User: An exposed tryptophan sits on a helix of my target, a RelE/ParE family toxin from a Flavobacterium type II toxin-antitoxin system. How does my nanobody meet the surface around it?

The target sequence: MIIYELSRLSKLDLEEIWVWTLDNFSINQADYYIENLIYKIEEHCKHLDNKIVVEQHFLDYKYVLYQSHYIFYLKTSENKISIVRVLHQNRNITRILKNHS

The starting nanobody, numbered sequentially rather than by an antibody scheme: QVQLQESGGGLVQAGGSLRLSCAASGRTSLVFIMGWFRQAPGKEREFVAAVKKLGGNTYYADSVKGRFTISRDNAKNTVFLQMNSLKPEDTAVYYCAGIYAGSGVSSEDLYDYWGKGTQVTVSS

A model of the two together, with the target as the first chain:
């Protein structure tokens, strides 16, 4: 069973996404977006556990895409991944990720 | 920016029931896992139960399975612990706890937010 944890920075990224969505749309849309993003992470863990997904790579990271956001992760042990960042696709992702590690 | 407040603790006879409540305030929309831990005097804090916002999955320590029920009212940002068939060994301070999200629910090190605790005392 593959499990996941959110890094400190990824929690801040999610909070920023939630605040932005609230400010530009509604609390219902903000909640919906974050809930489905978390659901995407959970489903990806199941797919990794069943080995039915080909992992996508960018620099030293792996990722999944949910709507306009990349969810970057690393494997931290045999059965565990860490969600490192959740970044909008229009950001300078290369610069952000190179500064992270 | 998330505060947790427990209530509902007290003194109860063995075999009795209590219902604990934990109200969350602040930016509670981002707390997808809420749970309960307890600490008896001289013991380490231990996991009791947790509930996920998404799908409503519940998790219990073996020592409380079948006797305790956790539930969540997402509209009120409140989590409840219904404790039935109470035993003297259930005597402890019960803490409400929360985290944004994650697969692990039973390790206290994963929880970001903690209440101050409420005393439950079960007399024989």
């Amino acid at each position: 069973m593959i499990i996941y944890e959110l890094s400190r920075l990824s929690k801040l990224d999610l909070e920023e996404i939630w605040v932005w969505t609230l400010d530009n749309f509604s609390i219902n849309q903000a909640d919906y977006y974050i809930e489905n993003l978390i659901y995407k992470i959970e489903e990806h863990c199941k797919h990794l556990d069943n080995k039915i997904v080909v992992e996508q790579h960018f620099l030293d990271y792996k990722y999944v895409l949910y709507q306009s956001h990349y969810i970057f992760y690393l494997k931290t042990s045999e059965n565990k991944i860490s969600i490192v960042r959740v970044l909008h696709q229009n950001r300078n992702i290369t610069r952000i990720l190179k500064n992270h590690s | 920016q998330v505060q947790l407040q427990e209530s509902g603790g007290g003194l109860v006879q063995a075999g009795g029931s209590l219902r604990l409540s934990c109200a969350a305030s602040g930016r509670t929309s981002l707390v997808f896992i809420m749970g309960w831990f307890r600490q008896a005097p001289g013991k380490e804090r231990e996991f009791v139960a947790a509930v996920k916002k998404l799908g409503g999955n519940t998790y219990y320590a073996d020592s409380v399975k079948g006797r305790f029920t956790i539930s969540r009212d997402n509209a009120k940002n409140t989590v409840f612990l219904q404790m039935n068939s109470l035993k003297p060994e259930d005597t402890a301070v019960y803490y409400c706890a929360g985290i944004y999200a994650g697969s692990g629910v039973s390790s206290e090190d994963l929880y970001d937010y903690w209440g101050k605790g409420t005393q439950v005392t079960v007399s024989s």

Advisor: All structures and binding effects here are computed, not measured, and may be mistaken. That tryptophan is the target's W18, which the binder's R27, S29 and L30 in CDR1 lie against. The binder's F32 and L54 cover a helical patch around target I38, while CDR3 reaches the strand carrying target I3 and Y4. Salt bridges join binder R27, K53 and D112 to target E15, E35 and K11, respectively.

User: What do I99G and L110I do in CDR3?

Advisor: The mutant is predicted to bind better and becomes the baseline, the design to beat. Position 99 has no steady contact before or after, and I110 gives up the leucine's contact with target E5. The contacts do not explain the gain.

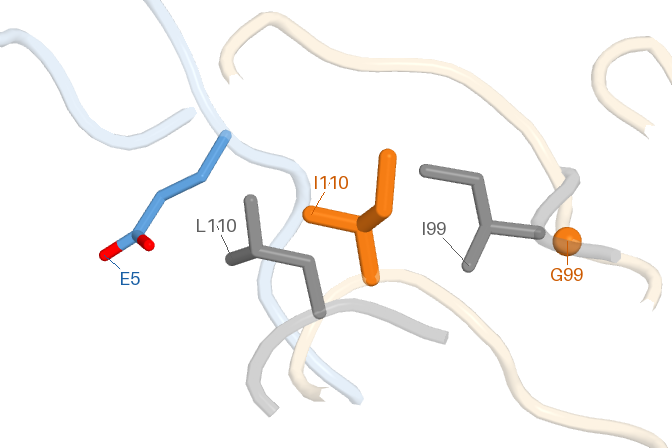
I99G and L110I near target E5, with old side chains gray, new ones orange and target residues blue. Throughout, dashed lines are the polar contacts of just the one model drawn; some don't hold up in repeat predictions, and the text doesn't count them.

User: What about L54F in CDR2 with G102M in CDR3?

Advisor: Predicted affinity decreases sharply, so the baseline stays. Binder L54 rests on target E35, I38 and Y39, and the G102 backbone hydrogen-bonds to target Y4. The mutant cannot be placed reliably. Either larger side chain might crowd the interface.

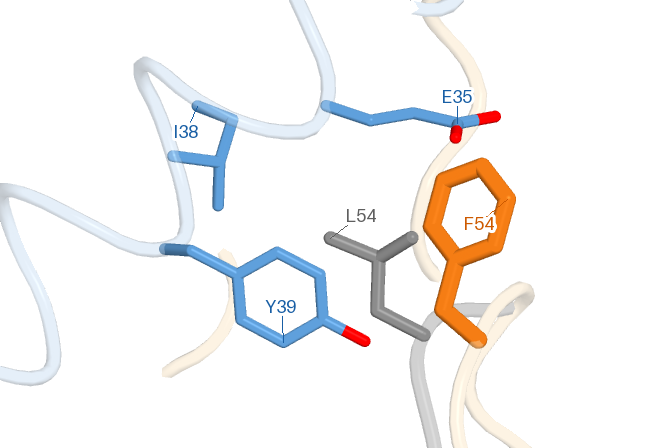
L54F laid onto the baseline pose, beside target E35, I38 and Y39.

User: And Y100W, also in CDR3?

Advisor: Predicted affinity increases, and W100 is carried forward. The tyrosine lies against target K11, whereas tryptophan also reaches L6 and L14. Its broader ring probably buries more hydrophobic surface, outweighing a lost contact between binder L30 and target I34.

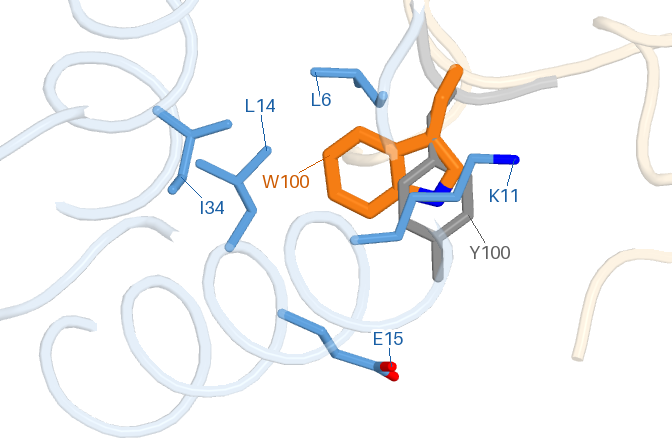
Y100W among target L6, K11, L14, E15 and I34.

User: How does L54V fare with D112E in CDR3?

Advisor: This mutant is predicted to bind much worse and is dropped. The shorter valine keeps target E35 but loses I38 and Y39, and binder F32 also comes off I38. Glutamate at 112 retains the charge but not the salt bridge to target K11. Reach seems to matter at both positions, though their effects cannot be separated.

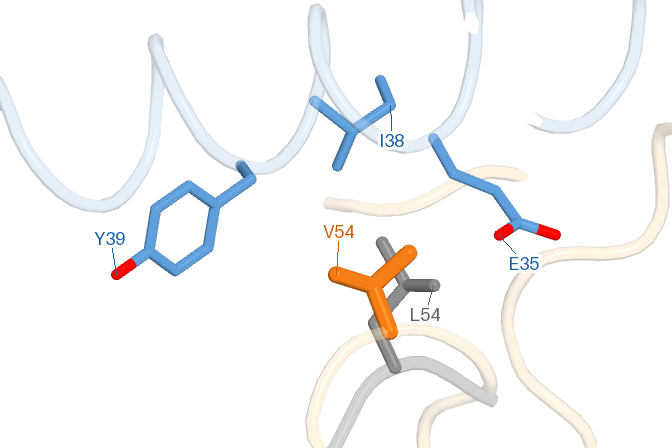
L54V beside target E35, I38 and Y39.

User: Suppose I combine F32R in CDR1 with S103F in CDR3.

Advisor: The baseline stands, as predicted affinity decreases greatly. No dependable pose emerges. Arginine puts a charge where binder F32 covers target I34, E35 and I38. Phenylalanine adds bulk where S103 touches target I3 and hydrogen-bonds to the Y4 backbone, and it removes the serine hydroxyl. Either could be responsible.

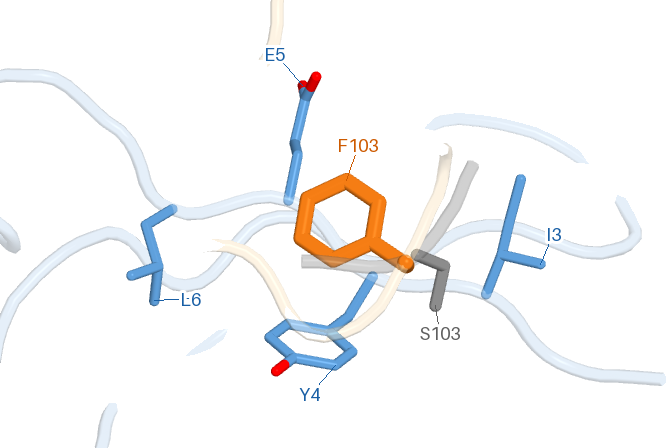
S103F overlaid on the baseline pose, with target I3, Y4, E5 and L6.

User: What happens with S29Y in CDR1?

Advisor: Predicted affinity is essentially unchanged, so serine stays. S29 touches target W18 and hydrogen-bonds to D31, while tyrosine hydrogen-bonds to E15 and lies against E15, W18 and V19. The pose shifts: binder R27 and L30 leave W18, F32 trades I38 for W18 and D31, and K53 gains D31. The gains and losses appear to cancel.

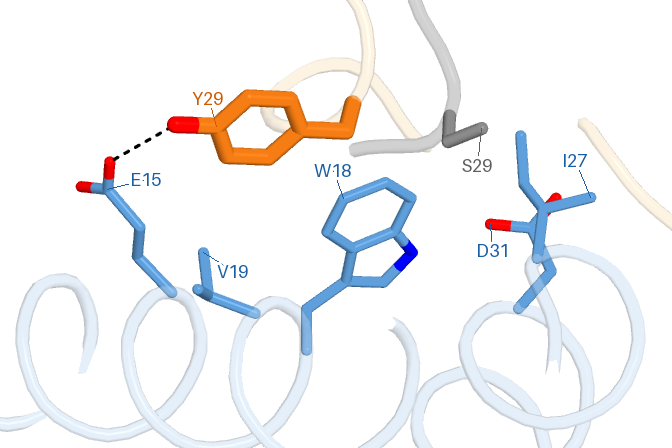
S29Y with target E15, W18, V19, I27 and D31.

User: What about S103T and G104L in CDR3?

Advisor: The pair is predicted to bind better, giving a new baseline. Threonine preserves the serine's contact with target I3 and its hydrogen bonds to the Y4 backbone. Leucine adds a contact with I3 that glycine lacks. Covering that hydrophobic side chain may help, but neither substitution can take sole credit.

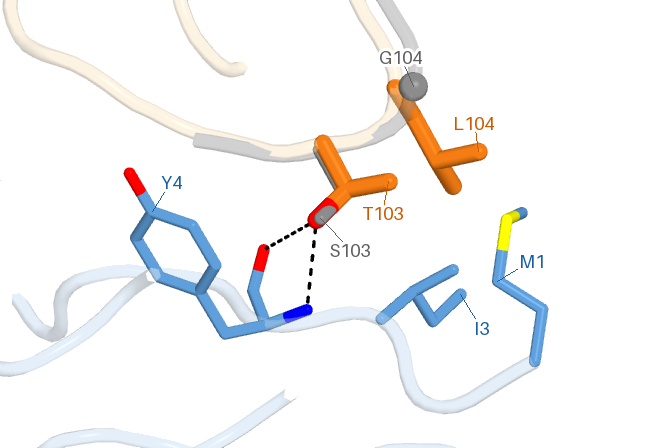
S103T and G104L next to target M1, I3 and Y4.

User: How about L54E with T103D?

Advisor: Predicted affinity decreases steeply, and neither is kept. The mutant has no trustworthy pose. Glutamate would bring a negative charge next to target E35 and hydrophobic I38, while aspartate would put another against I3 and the Y4 backbone. Both are plausible penalties.

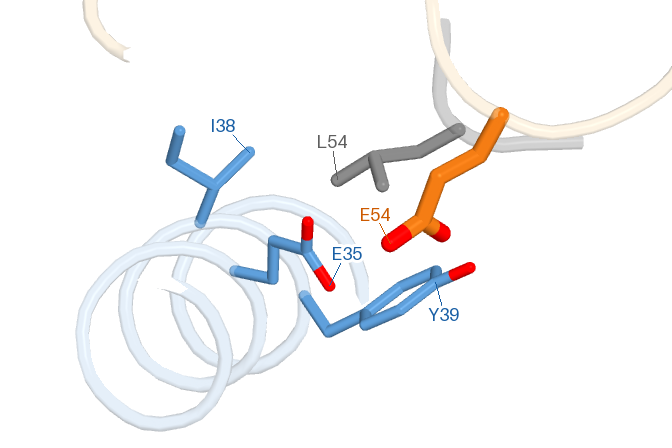
L54E placed on the baseline pose, near target E35, I38 and Y39.

User: And T103S with S106G, both in CDR3?

Advisor: The mutant is predicted to bind about as well, and the baseline is retained. Serine makes the same contacts with target I3 and Y4 as threonine, and position 106 has no lasting contact either way. Binder L54 slips off target Y39 at no evident cost. The threonine methyl group looks dispensable here.

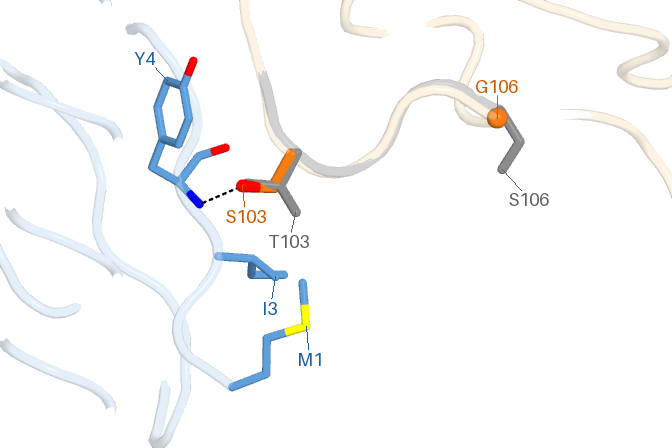
T103S and S106G, shown with target M1, I3 and Y4.

User: What does L54M do together with G102K?

Advisor: It is predicted to bind far worse, so both are discarded. No convincing arrangement is found. Methionine is hydrophobic but lacks the branched shape that leucine sets against target I38 and Y39. Lysine adds a long, charged side chain where glycine bonds to target Y4. The cause could be either or both.

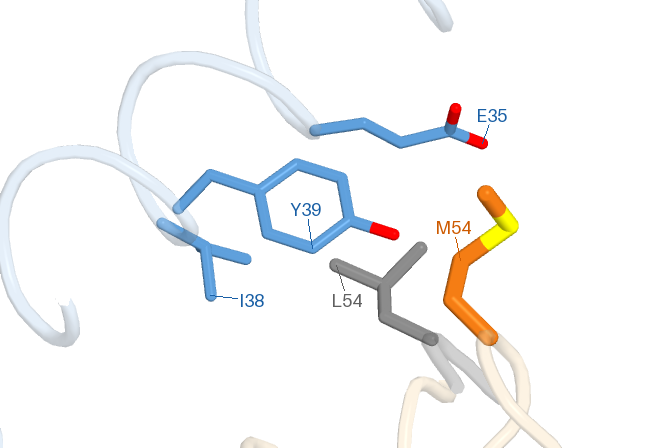
L54M superimposed on the baseline pose, with target E35, I38 and Y39.

User: What if L54F is paired with D112L?

Advisor: Predicted affinity decreases heavily, leaving the baseline in place. The pose is too uncertain to read contacts from. Leucine at 112 cannot form the salt bridge to target K11, and phenylalanine may fit the I38 patch poorly. Both L54F mutants fare badly, but each carries a second substitution.

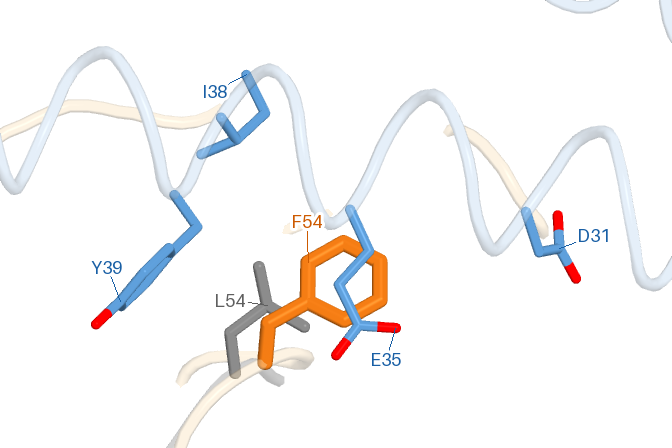
L54F near target D31, E35, I38 and Y39.

User: And L104Q alone?

Advisor: There is no real change in predicted affinity, and leucine remains. Glutamine leans on target I3 as leucine does, so this position apparently does not need a strongly hydrophobic side chain.

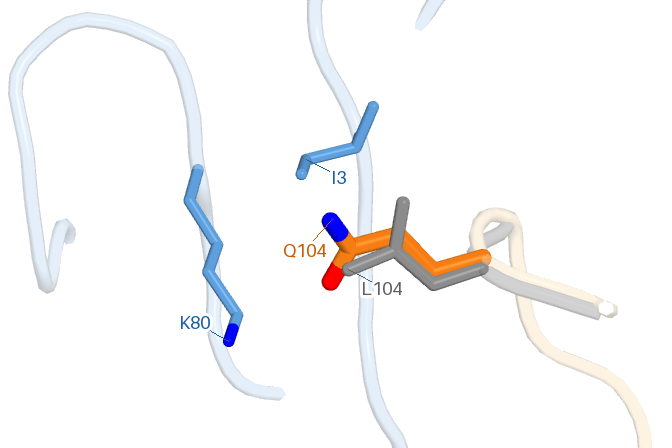
L104Q with target I3 and K80.

User: How does S29Y behave alongside S106G?

Advisor: Predicted affinity holds level, and the baseline does not move. Tyrosine again exchanges the hydrogen bond to target D31 for one to E15 and lies on W18 and V19, while position 106 stays clear of the target. Binder R27 and L30 lose W18, F32 moves from I38 to W18 and D31, and binder K52 gains a salt bridge to target E42. Rearranged contacts need not add up to a better interface.

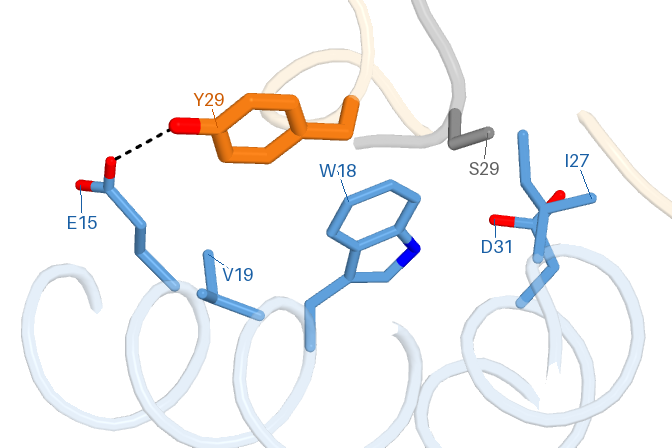
S29Y among target E15, W18, V19, I27 and D31.

User: What about G102A with L104T?

Advisor: This mutant is predicted to bind better and takes over as the baseline. Alanine keeps the backbone hydrogen bond to target Y4, while threonine only grazes I3, so the contacts offer no clear explanation. Alanine might steady the loop, being less flexible than glycine, but its effect is not isolated.

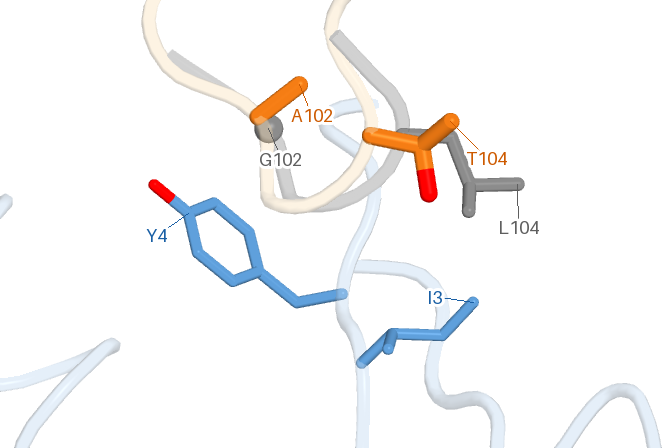
G102A and L104T beside target I3 and Y4.

User: What does L54R do on its own?

Advisor: Predicted affinity decreases markedly, so leucine is kept. Arginine hydrogen-bonds to the backbone of target E35 and touches Y39, but abandons I38. Binder A101 loses I38 too, and F32 loses E35. This single substitution suggests that a new hydrogen bond is poor compensation for uncovering the hydrophobic patch.

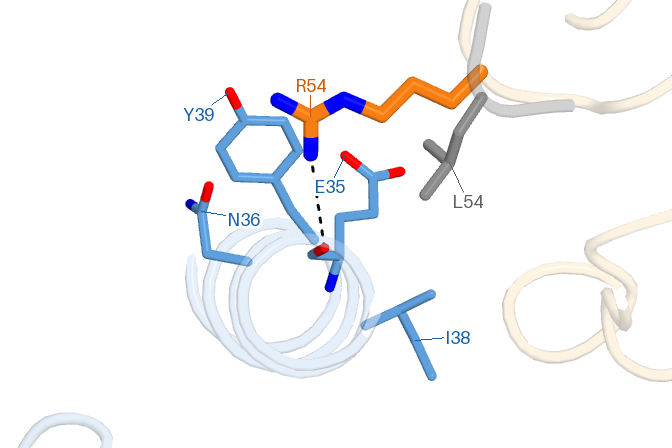
L54R with target E35, N36, I38 and Y39.

User: And W100F with T103S?

Advisor: The mutant is predicted to bind worse and is set aside. Phenylalanine still touches target L6, K11 and L14, and serine keeps the hydrogen bonds to Y4. Contacts even appear from binder S103 and A101 to Y4, and from L30 to I34. Since T103S is tolerated in an earlier mutant, the smaller ring at 100 is the likelier cause, perhaps because it buries less surface.

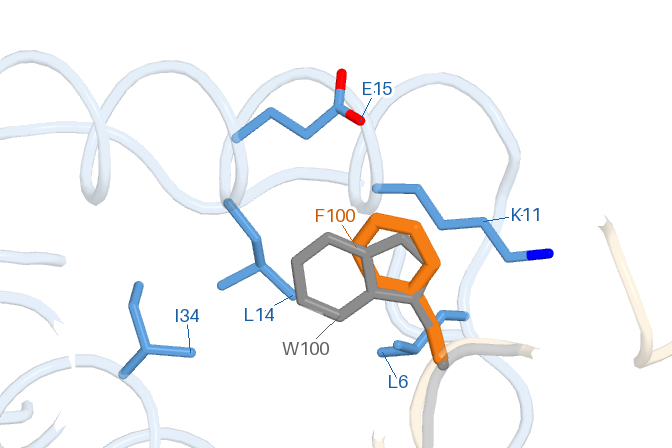
W100F among target L6, K11, L14, E15 and I34.

User: What about L30Y in CDR1?

Advisor: It is predicted to bind much worse, and L30 stays. Leucine nestles against target E15 and W18, whereas the tyrosine mutant has no credible pose. The longer, rigid ring probably does not fit that space.

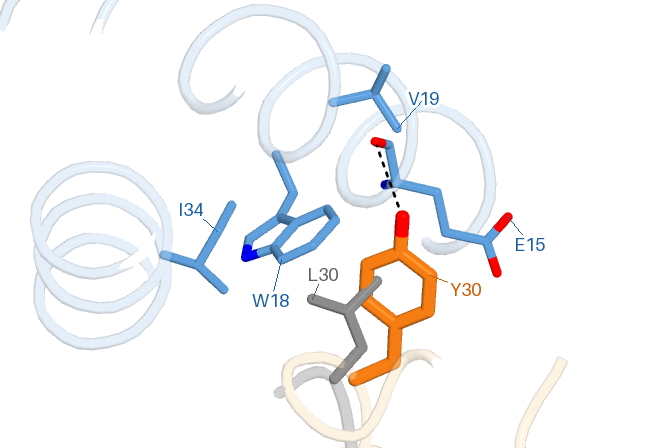
L30Y near target E15, W18, V19 and I34.

User: Which design is best overall?

Advisor: The one carrying I99G, Y100W, G102A, S103T, G104T and L110I, all in CDR3. It has a confidently modelled interface and is predicted to bind far better than the start.

Its sequence: QVQLQESGGGLVQAGGSLRLSCAASGRTSLVFIMGWFRQAPGKEREFVAAVKKLGGNTYYADSVKGRFTISRDNAKNTVFLQMNSLKPEDTAVYYCAGGWAATTVSSEDIYDYWGKGTQVTVSS

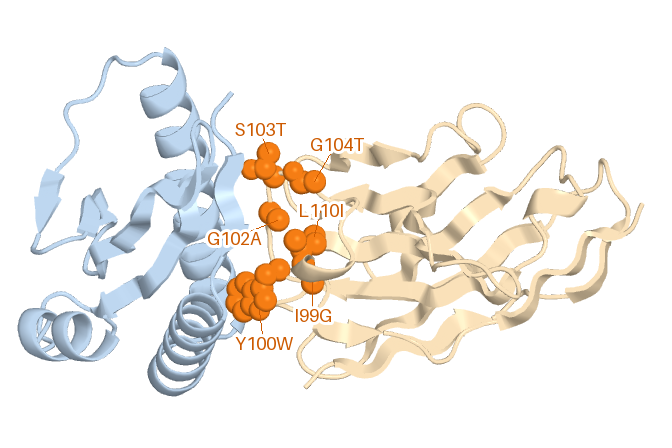
The whole final complex, with the target pale blue, the binder pale orange and side chains that differ from the start as orange spheres.

User: So what does this target want from a binder?

Advisor: The predictions favor hydrophobic side chains of the right size on its helices: tryptophan at binder position 100 over target L6, K11 and L14, leucine at 30 against E15 and W18, and leucine at 54 beside F32 on the I38 patch. Along the strand, they favor alanine or glycine at 102 and threonine or serine at 103, hydrogen-bonded to target Y4. The best design also keeps the salt bridges from binder R27, K53 and D112 to target E15, E35 and K11. Positions 29, 104 and 106 look more forgiving.

The clearest things to avoid are tyrosine at 30 and arginine at 54. Other replacements at 54, arginine at 32, bulk or charge at 102 and 103, and giving up aspartate at 112 also look unfavorable, though that evidence comes only from paired substitutions.